# A nanobody against ribonuclease P protein component 2

The target is ribonuclease P protein component 2 from Archaeoglobales: MKRLPPSLRHRKRYIAFRIIGLRTSDRTSDQSENIKKVAHKLMENLISLFGEVGLTNSSVWIEYMENEYGIIRCSNESLDKVMIAFSLISEIDGVKVLPITLGVSGTIKRCKMKYLKGGVESANATDGL

The starting nanobody, numbered sequentially rather than by an antibody scheme: QVQLVESGGGSVQAGGSLRLSCAASGYSLSNFLIGWFRQAPGKEREGVAALAAADGETYYADSVKGRFTVSLDNAKNTVYLQMNSLKPEDTALYYCAAVFGVSYDRLNPKLYLYWGQGTQVTVSA

In silico complex, binder last:
């Protein structure tokens, strides 16, 4: 069994994404509902495609969502599998959606700056609204 | 399909301790956010403690910090809530809950998808 260099072990990747068609509401919206639904669809696809072992090894985590945009964290080893599973999300609550990967980075800060900076600002924050 | 069954509730005097267990079946909890919630009569369900299984990070409501500890036994696929220095205000129906891959607002019950049926904890003065 080959031993990975220390700098490659436990490496995380951050996937910036947009889900076109995702329903949002500024007045009564609880971003937690969309986070939960997206995470659940991702889990279903990971299990369907790669089994329980694939799910467990993914270390998938939705780090951030605002409106249609967000960031998924996953293990470096599972990046391709997670991106495939994400790309296959075709509907949420019976409403057709189109998932788009905007880019991948090694940190949340870099991911936000490179792929979300121009489209998402906290001036009209939807946190807890 | 995660199924959660709580146990370990009961009656105890103030200052006492209880350990709640939440046995999960279906899938391993290793990538889940697992939370403990409670609901007293006439009150809304509130978050008590949560554990992000992938990182081992724990989160606690201010009212229980230093008294309650959440932990996970991966081999048994079971989450525990150790409750020490119990107060009458801790009297409630306690629920275990889980959700895949969520890291935001960890004590918000709206984020959790799978729920147990609850176990009663009663703390007498």
């Amino acid at each position: 069994m080959k031993r990975l260099p220390p700098s490659l072990r436990h490496r995380k990747r951050y996937i910036a994404f947009r889900i076109i068609g995702l329903r949002t509401s500024d007045r009564t919206s609880d971003q937690s509902e969309n986070i939960k639904k997206v995470a659940h669809k991702l889990m279903e696809n990971l299990i369907s495609l790669f089994g329980e072992v694939g799910l467990t090894n993914s270390s998938v985590w939705i780090e951030y969502m605002e409106n249609e945009y967000g960031i998924i964290r996953c293990s470096n080893e599972s990046l391709d599998k997670v991106m495939i599973a994400f790309s296959l999300i075709s509907e949420i609550d019976g409403v057709k959606v189109l998932p788009i990967t905007l880019g991948v980075s090694g940190t949340i800060k870099r991911c936000k700056m490179k792929y979300l900076k121009g489209g998402v600002e906290s001036a009209n924050a939807t946190d807890g609204l | 399909q995660v199924q959660l069954v709580e146990s370990g509730g009961g009656s105890v005097q103030a200052g006492g301790s209880l350990r709640l267990s939440c046995a999960a079946s279906g899938y391993s909890l290793s990538n889940f956010l697992i939370g403990w919630f409670r609901q007293a009569p006439g009150k809304e369900r509130e978050g008590v403690a949560a554990l992000a299984a992938a990182d081992g990070e724990t989160y606690y409501a201010d009212s229980v910090k230093g008294r309650f500890t959440v932990s996970l036994d991966n081999a048994k696929n079971t989450v525990y809530l150790q409750m020490n220095s119990l107060k009458p205000e801790d009297t409630a129906l306690y629920y275990c809950a889980a959700v895949f891959g969520v890291s935001y607002d960890r004590l918000n019950p709206k984020l959790y998808l799978y729920w147990g049926q609850g176990t009663q904890v009663t703390v007498s003065a």

All structures and binding effects here are computed estimates that await experimental confirmation.

## CDR3 and the edge of CDR1

The binder's F100 rests against target A39, M43, L55 and V60, while its N108 grazes target S32. Is F100G+N108D predicted to bind more poorly than the starting sequence? Yes, far more poorly, with no reliable bound structure. Glycine leaves nothing to fill a hydrophobic pocket, a likely cause, though the two mutations are not tested apart.

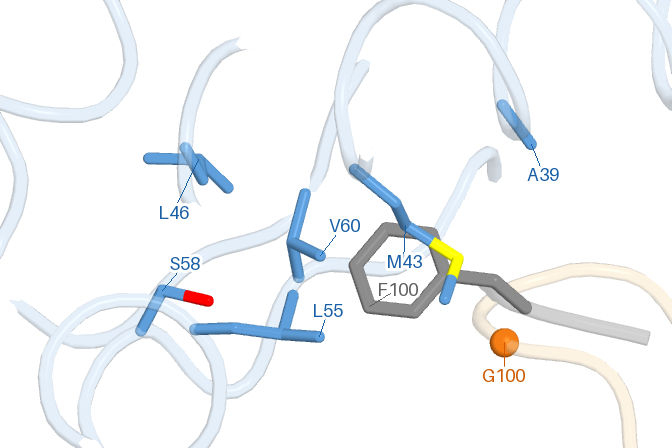
F100G beside target A39, M43, L55 and V60, with the old side chain gray, the new one orange and target residues blue. These views use one predicted model apiece and draw its polar contacts as dashes; the discussion ignores those that don't recur across predictions.

The binder's S30 brushes target T56, and its Y104 lies against target I35. Would S30I+Y104L compromise the hold? Unlikely: the predicted hold tightens greatly, and this becomes the parent sequence. I30 still only brushes T56, while L104 meets target E63. Leucine may fit here more easily than tyrosine, but the contacts do not explain so large a gain.

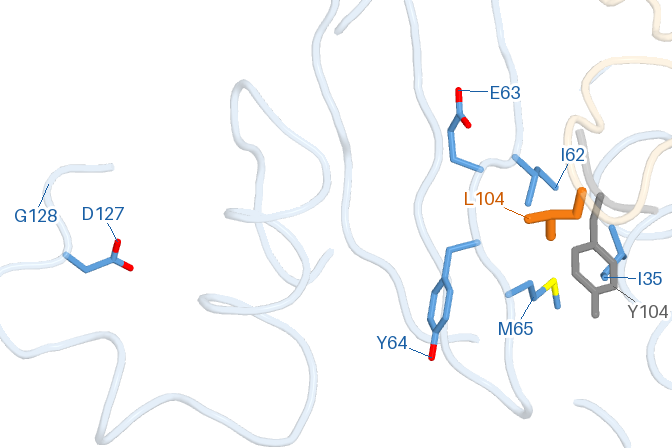
Y104L near target I35, I62, E63 and Y64.

The binder's S103 sits against target W61 and hydrogen bonds to target E63 and the I62 backbone. Its Y114 skims target H40 and M43. Does S103D+Y114D improve affinity? No, predicted affinity drops sharply, and the model cannot place the binder with confidence. An aspartate at 103 would plausibly repel E63, and the second new charge may add to the cost.

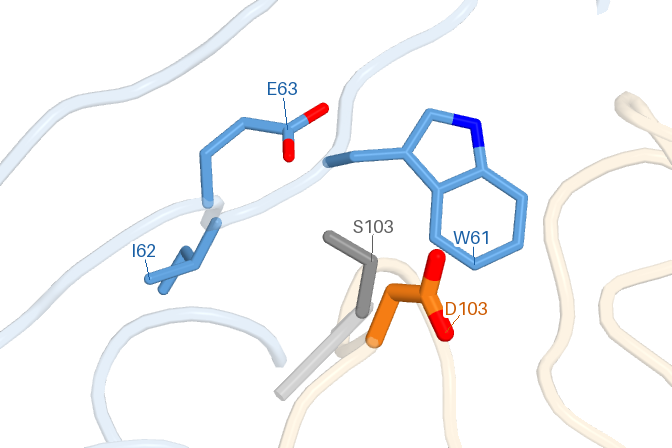
S103D beside target W61, I62 and E63.

## CDR3 along the target's helices

With the binder's F100 in its pocket and its L113 against target H40, would F100H+L113I be preferred over the parent sequence? No, the parent sequence is predicted to bind far better, and the variant finds no convincing position. Histidine keeps a ring but is smaller and more polar, probably a poor match for the pocket. Isoleucine's share is unknown.

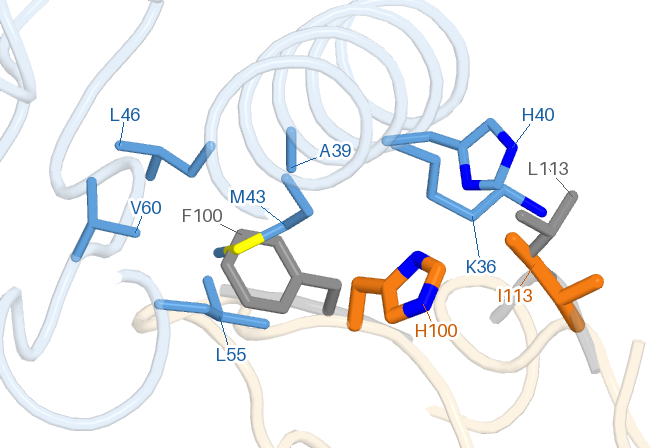
F100H+L113I among target H40, M43, L55 and V60.

The binder's V99 leans on target K36, and its D105 has no lasting partner. Is V99I+D105L expected to weaken binding? No, it is predicted to bind more strongly and becomes the parent sequence. I99 reaches target A39 as well as K36, and L105 settles against target S32. Both add nonpolar contact, so either could be responsible.

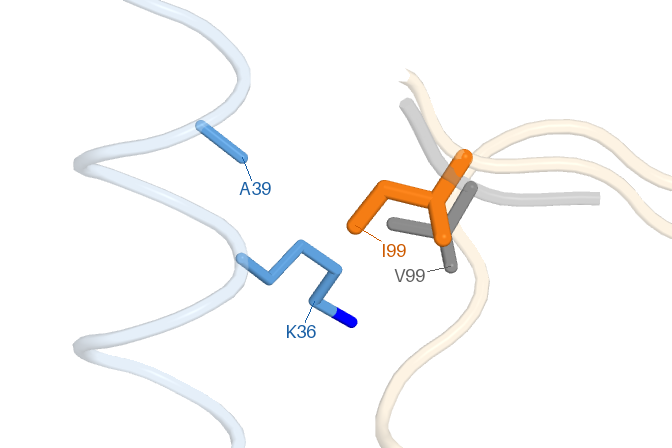
V99I next to target K36 and A39.

The binder's L104 now nestles among target I35, I62, E63 and Y64, while its S28 grazes target T56. Would S28L+L104R loosen the grip? Yes, the predicted grip is far weaker. The L28 backbone hydrogen bonds to target E52, but R104 keeps only E63 and lies near the like charge of target K112. Lost packing and repulsion may both contribute.

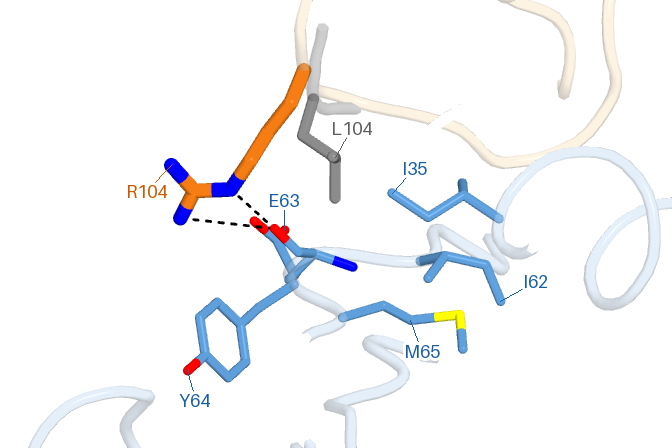
L104R near target I35, I62, E63 and Y64.

The binder's L111 touches target I35, and its Y114 remains at the fringe of target H40 and M43. Can L111F+Y114D raise affinity? No, computed affinity falls steeply, leaving no trustworthy complex. The ring at 111 may crowd the helix, but Y114D has now appeared in two much weaker designs and is also suspect.

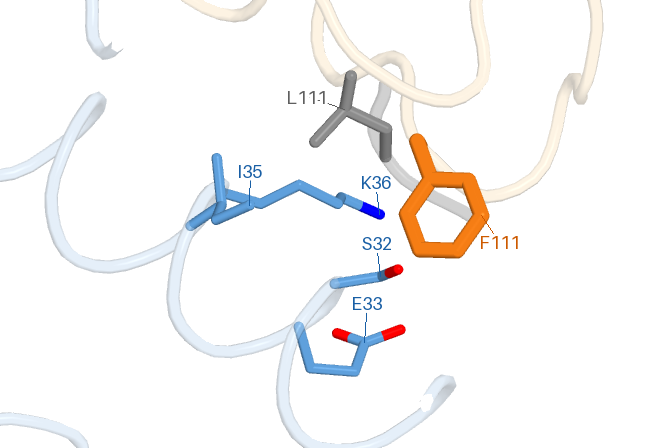
L111F beside target S32, I35 and K36.

## The target's strand and its neighbors

The binder's F100 contacts target M43, L46, L55 and V60, and its G101 forms a backbone hydrogen bond with target I62. Would F100M+G101A engage the target better? No, the prediction strongly favors the parent sequence and gives the variant no settled placement. Flexible methionine may fill the pocket less well, or even alanine's methyl group may obstruct the backbone pairing.

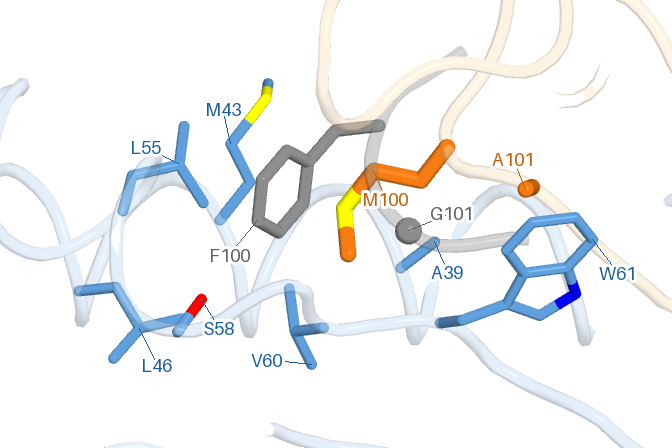
F100M+G101A near target M43, L46, L55, V60 and W61.

The binder's S103 bonds to target I62 and E63, while its L113 lies across target K36 and H40. Is S103D+L113F a poorer binder in the model? Yes, by a wide margin. F113 keeps both neighbors, but D103 loses serine's hydrogen bonds and retains only its contact with target W61. That points to the aspartate, as an acid beside an acid.

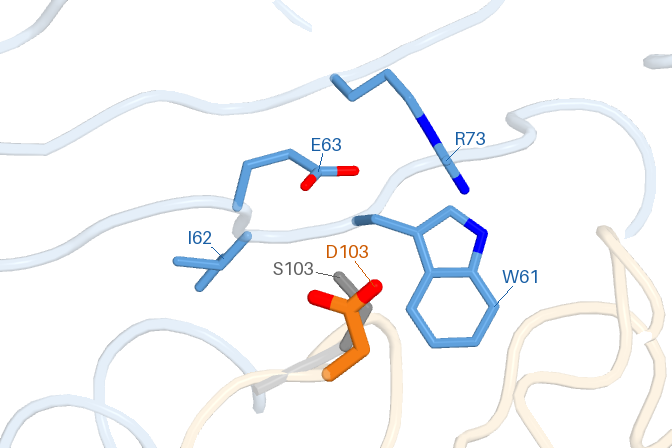
S103D with target W61, I62, E63 and R73.

Given the backbone bond from the binder's G101 to target I62, and its Y114's light touch on target H40 and M43, would G101Y+Y114F compromise the hold? Very likely: predicted binding is far worse, with no dependable bound arrangement. Y114F removes just a hydroxyl, so the likelier problem is a large ring where two backbones meet.

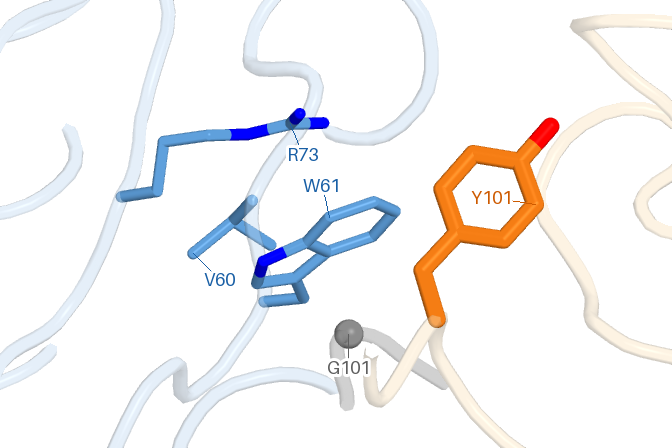
G101Y near target V60, W61 and R73.

## CDR2 and the flanks of CDR3

The binder's D55 forms a salt bridge with target R73, though it also sits near the like-charged target E63. Its I99 covers target K36 and A39. Does D55V+I99A improve affinity? No, predicted affinity plunges, and the binder's position becomes uncertain. Valine cannot form the salt bridge and alanine offers less packing surface, so either loss could matter.

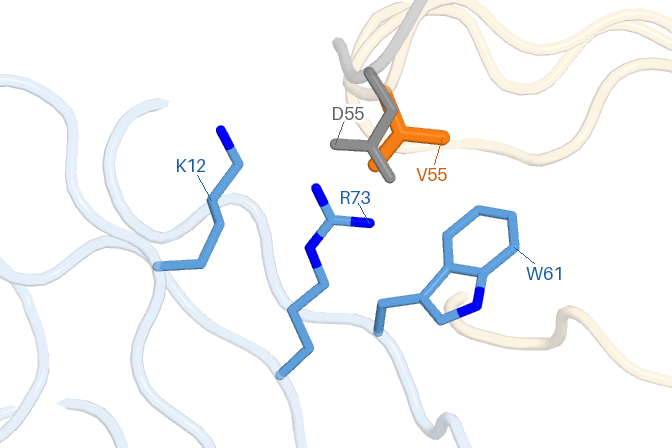
D55V near target K12, W61 and R73.

The binder's A52 touches target W61, while its K110 contacts target S29 and bonds through its backbone to target K36. Would A52N+K110N be preferred? Yes, it is predicted to bind better and becomes the parent sequence. N52 keeps W61, and N110 keeps the backbone bond. The binder's N31 shifts its hydrogen bonds from the target backbone at L55, T56 and S58 to S59 and V60. That shift may help, as may removing a positive charge near K36.

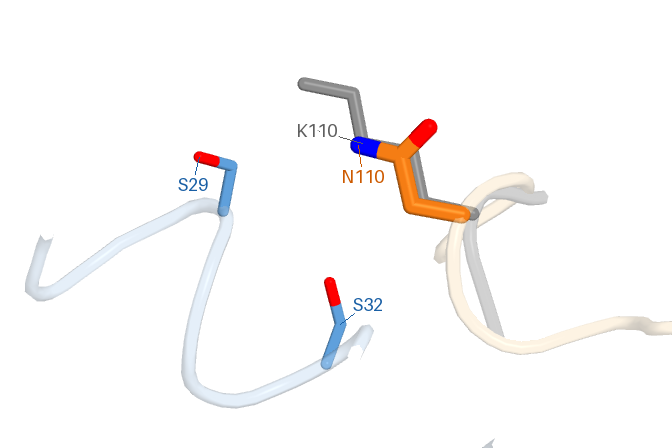
K110N beside target S29 and S32.

The binder's V102 rests on target I35, and its N108 just reaches target S32. Is V102I+N108D predicted to bind more poorly? No, binding is comparable, and the parent sequence stays. I102 adds target A39 and D108 hydrogen bonds to S32, but the binder's L104 loses target I62 and Y64, so gains and losses may cancel. The tolerance of D108 here also suggests that F100G drove the first design's drop.

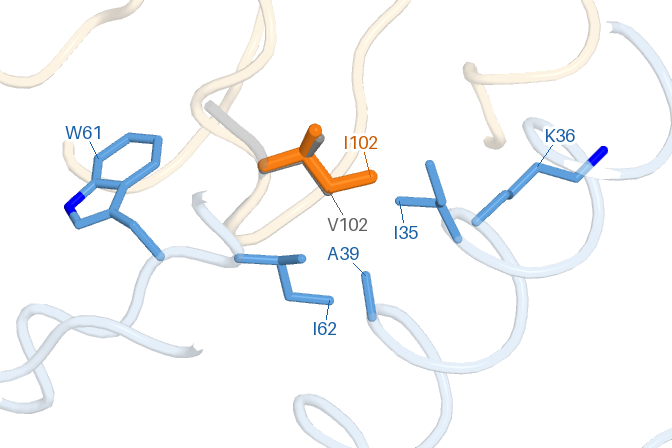
V102I among target I35, K36, A39 and I62.

## Where CDR1 and CDR3 meet the target backbone

The binder's N31 hydrogen bonds to the backbone of target S59 and V60, and its G101 to that of target I62. Would N31I+G101Q undermine the hold? Yes, the predicted hold is much weaker, and no credible complex emerges. Isoleucine cannot make asparagine's side-chain bonds, and glutamine probably crowds position 101.

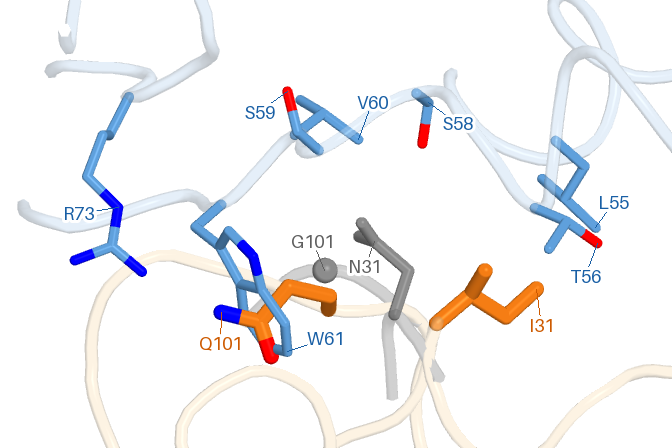
N31I+G101Q laid onto the parent sequence's pose, near target S59, V60 and W61.

The binder's I30 now lies against target T56, and its L104 against target I35, I62, E63 and Y64. Does I30S+L104R improve affinity? No, predicted affinity drops greatly. S30 hydrogen bonds to the T56 backbone, and R104 gains a hydrogen bond and a salt bridge to E63 but loses its other neighbors. As with the earlier arginine design, new polar bonds seem not to repay the lost packing.

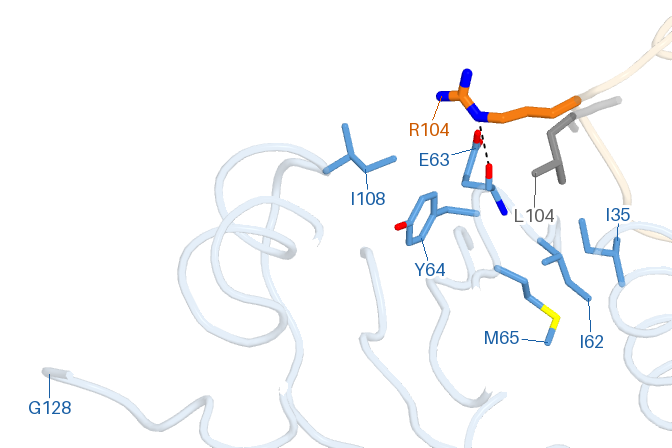
L104R beside target I35, I62, E63 and Y64.

## What the target wants

The best design carries S30I+A52N+V99I+Y104L+D105L+K110N and is predicted to bind far better than the starting sequence: QVQLVESGGGSVQAGGSLRLSCAASGYSLINFLIGWFRQAPGKEREGVAALNAADGETYYADSVKGRFTVSLDNAKNTVYLQMNSLKPEDTALYYCAAIFGVSLLRLNPNLYLYWGQGTQVTVSA

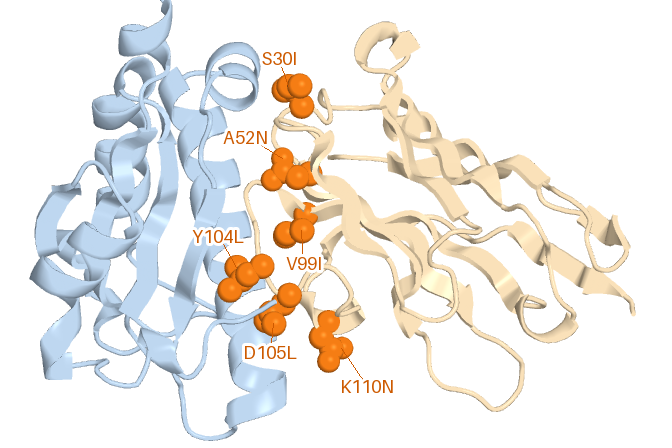
The final complex, with the target pale blue, the binder pale orange and side chains that differ from the start as orange spheres.

The predictions favor a hydrophobic CDR3 paired closely with the target's strand. On the binder, that means phenylalanine at 100 for the pocket of target M43, L46, L55 and V60, and glycine at 101 and serine at 103 for backbone bonds to target I62. Aliphatic side chains suit the surrounding positions: I99 against target K36 and A39, L104 between target I35 and the strand, and L105 against target S32 and L129.

Outside CDR3, the favored binder keeps Y27 on target M43, I47, E52 and L55, I30 on target T56, and N31 bonded to the target backbone. Asparagines at binder positions 52 and 110 are favored as a pair.

The predictions argue against replacing the binder's F100, enlarging its G101, placing aspartate at 103 or 114, or putting arginine at 104. Since mutations come in pairs throughout, each single-position preference remains an inference.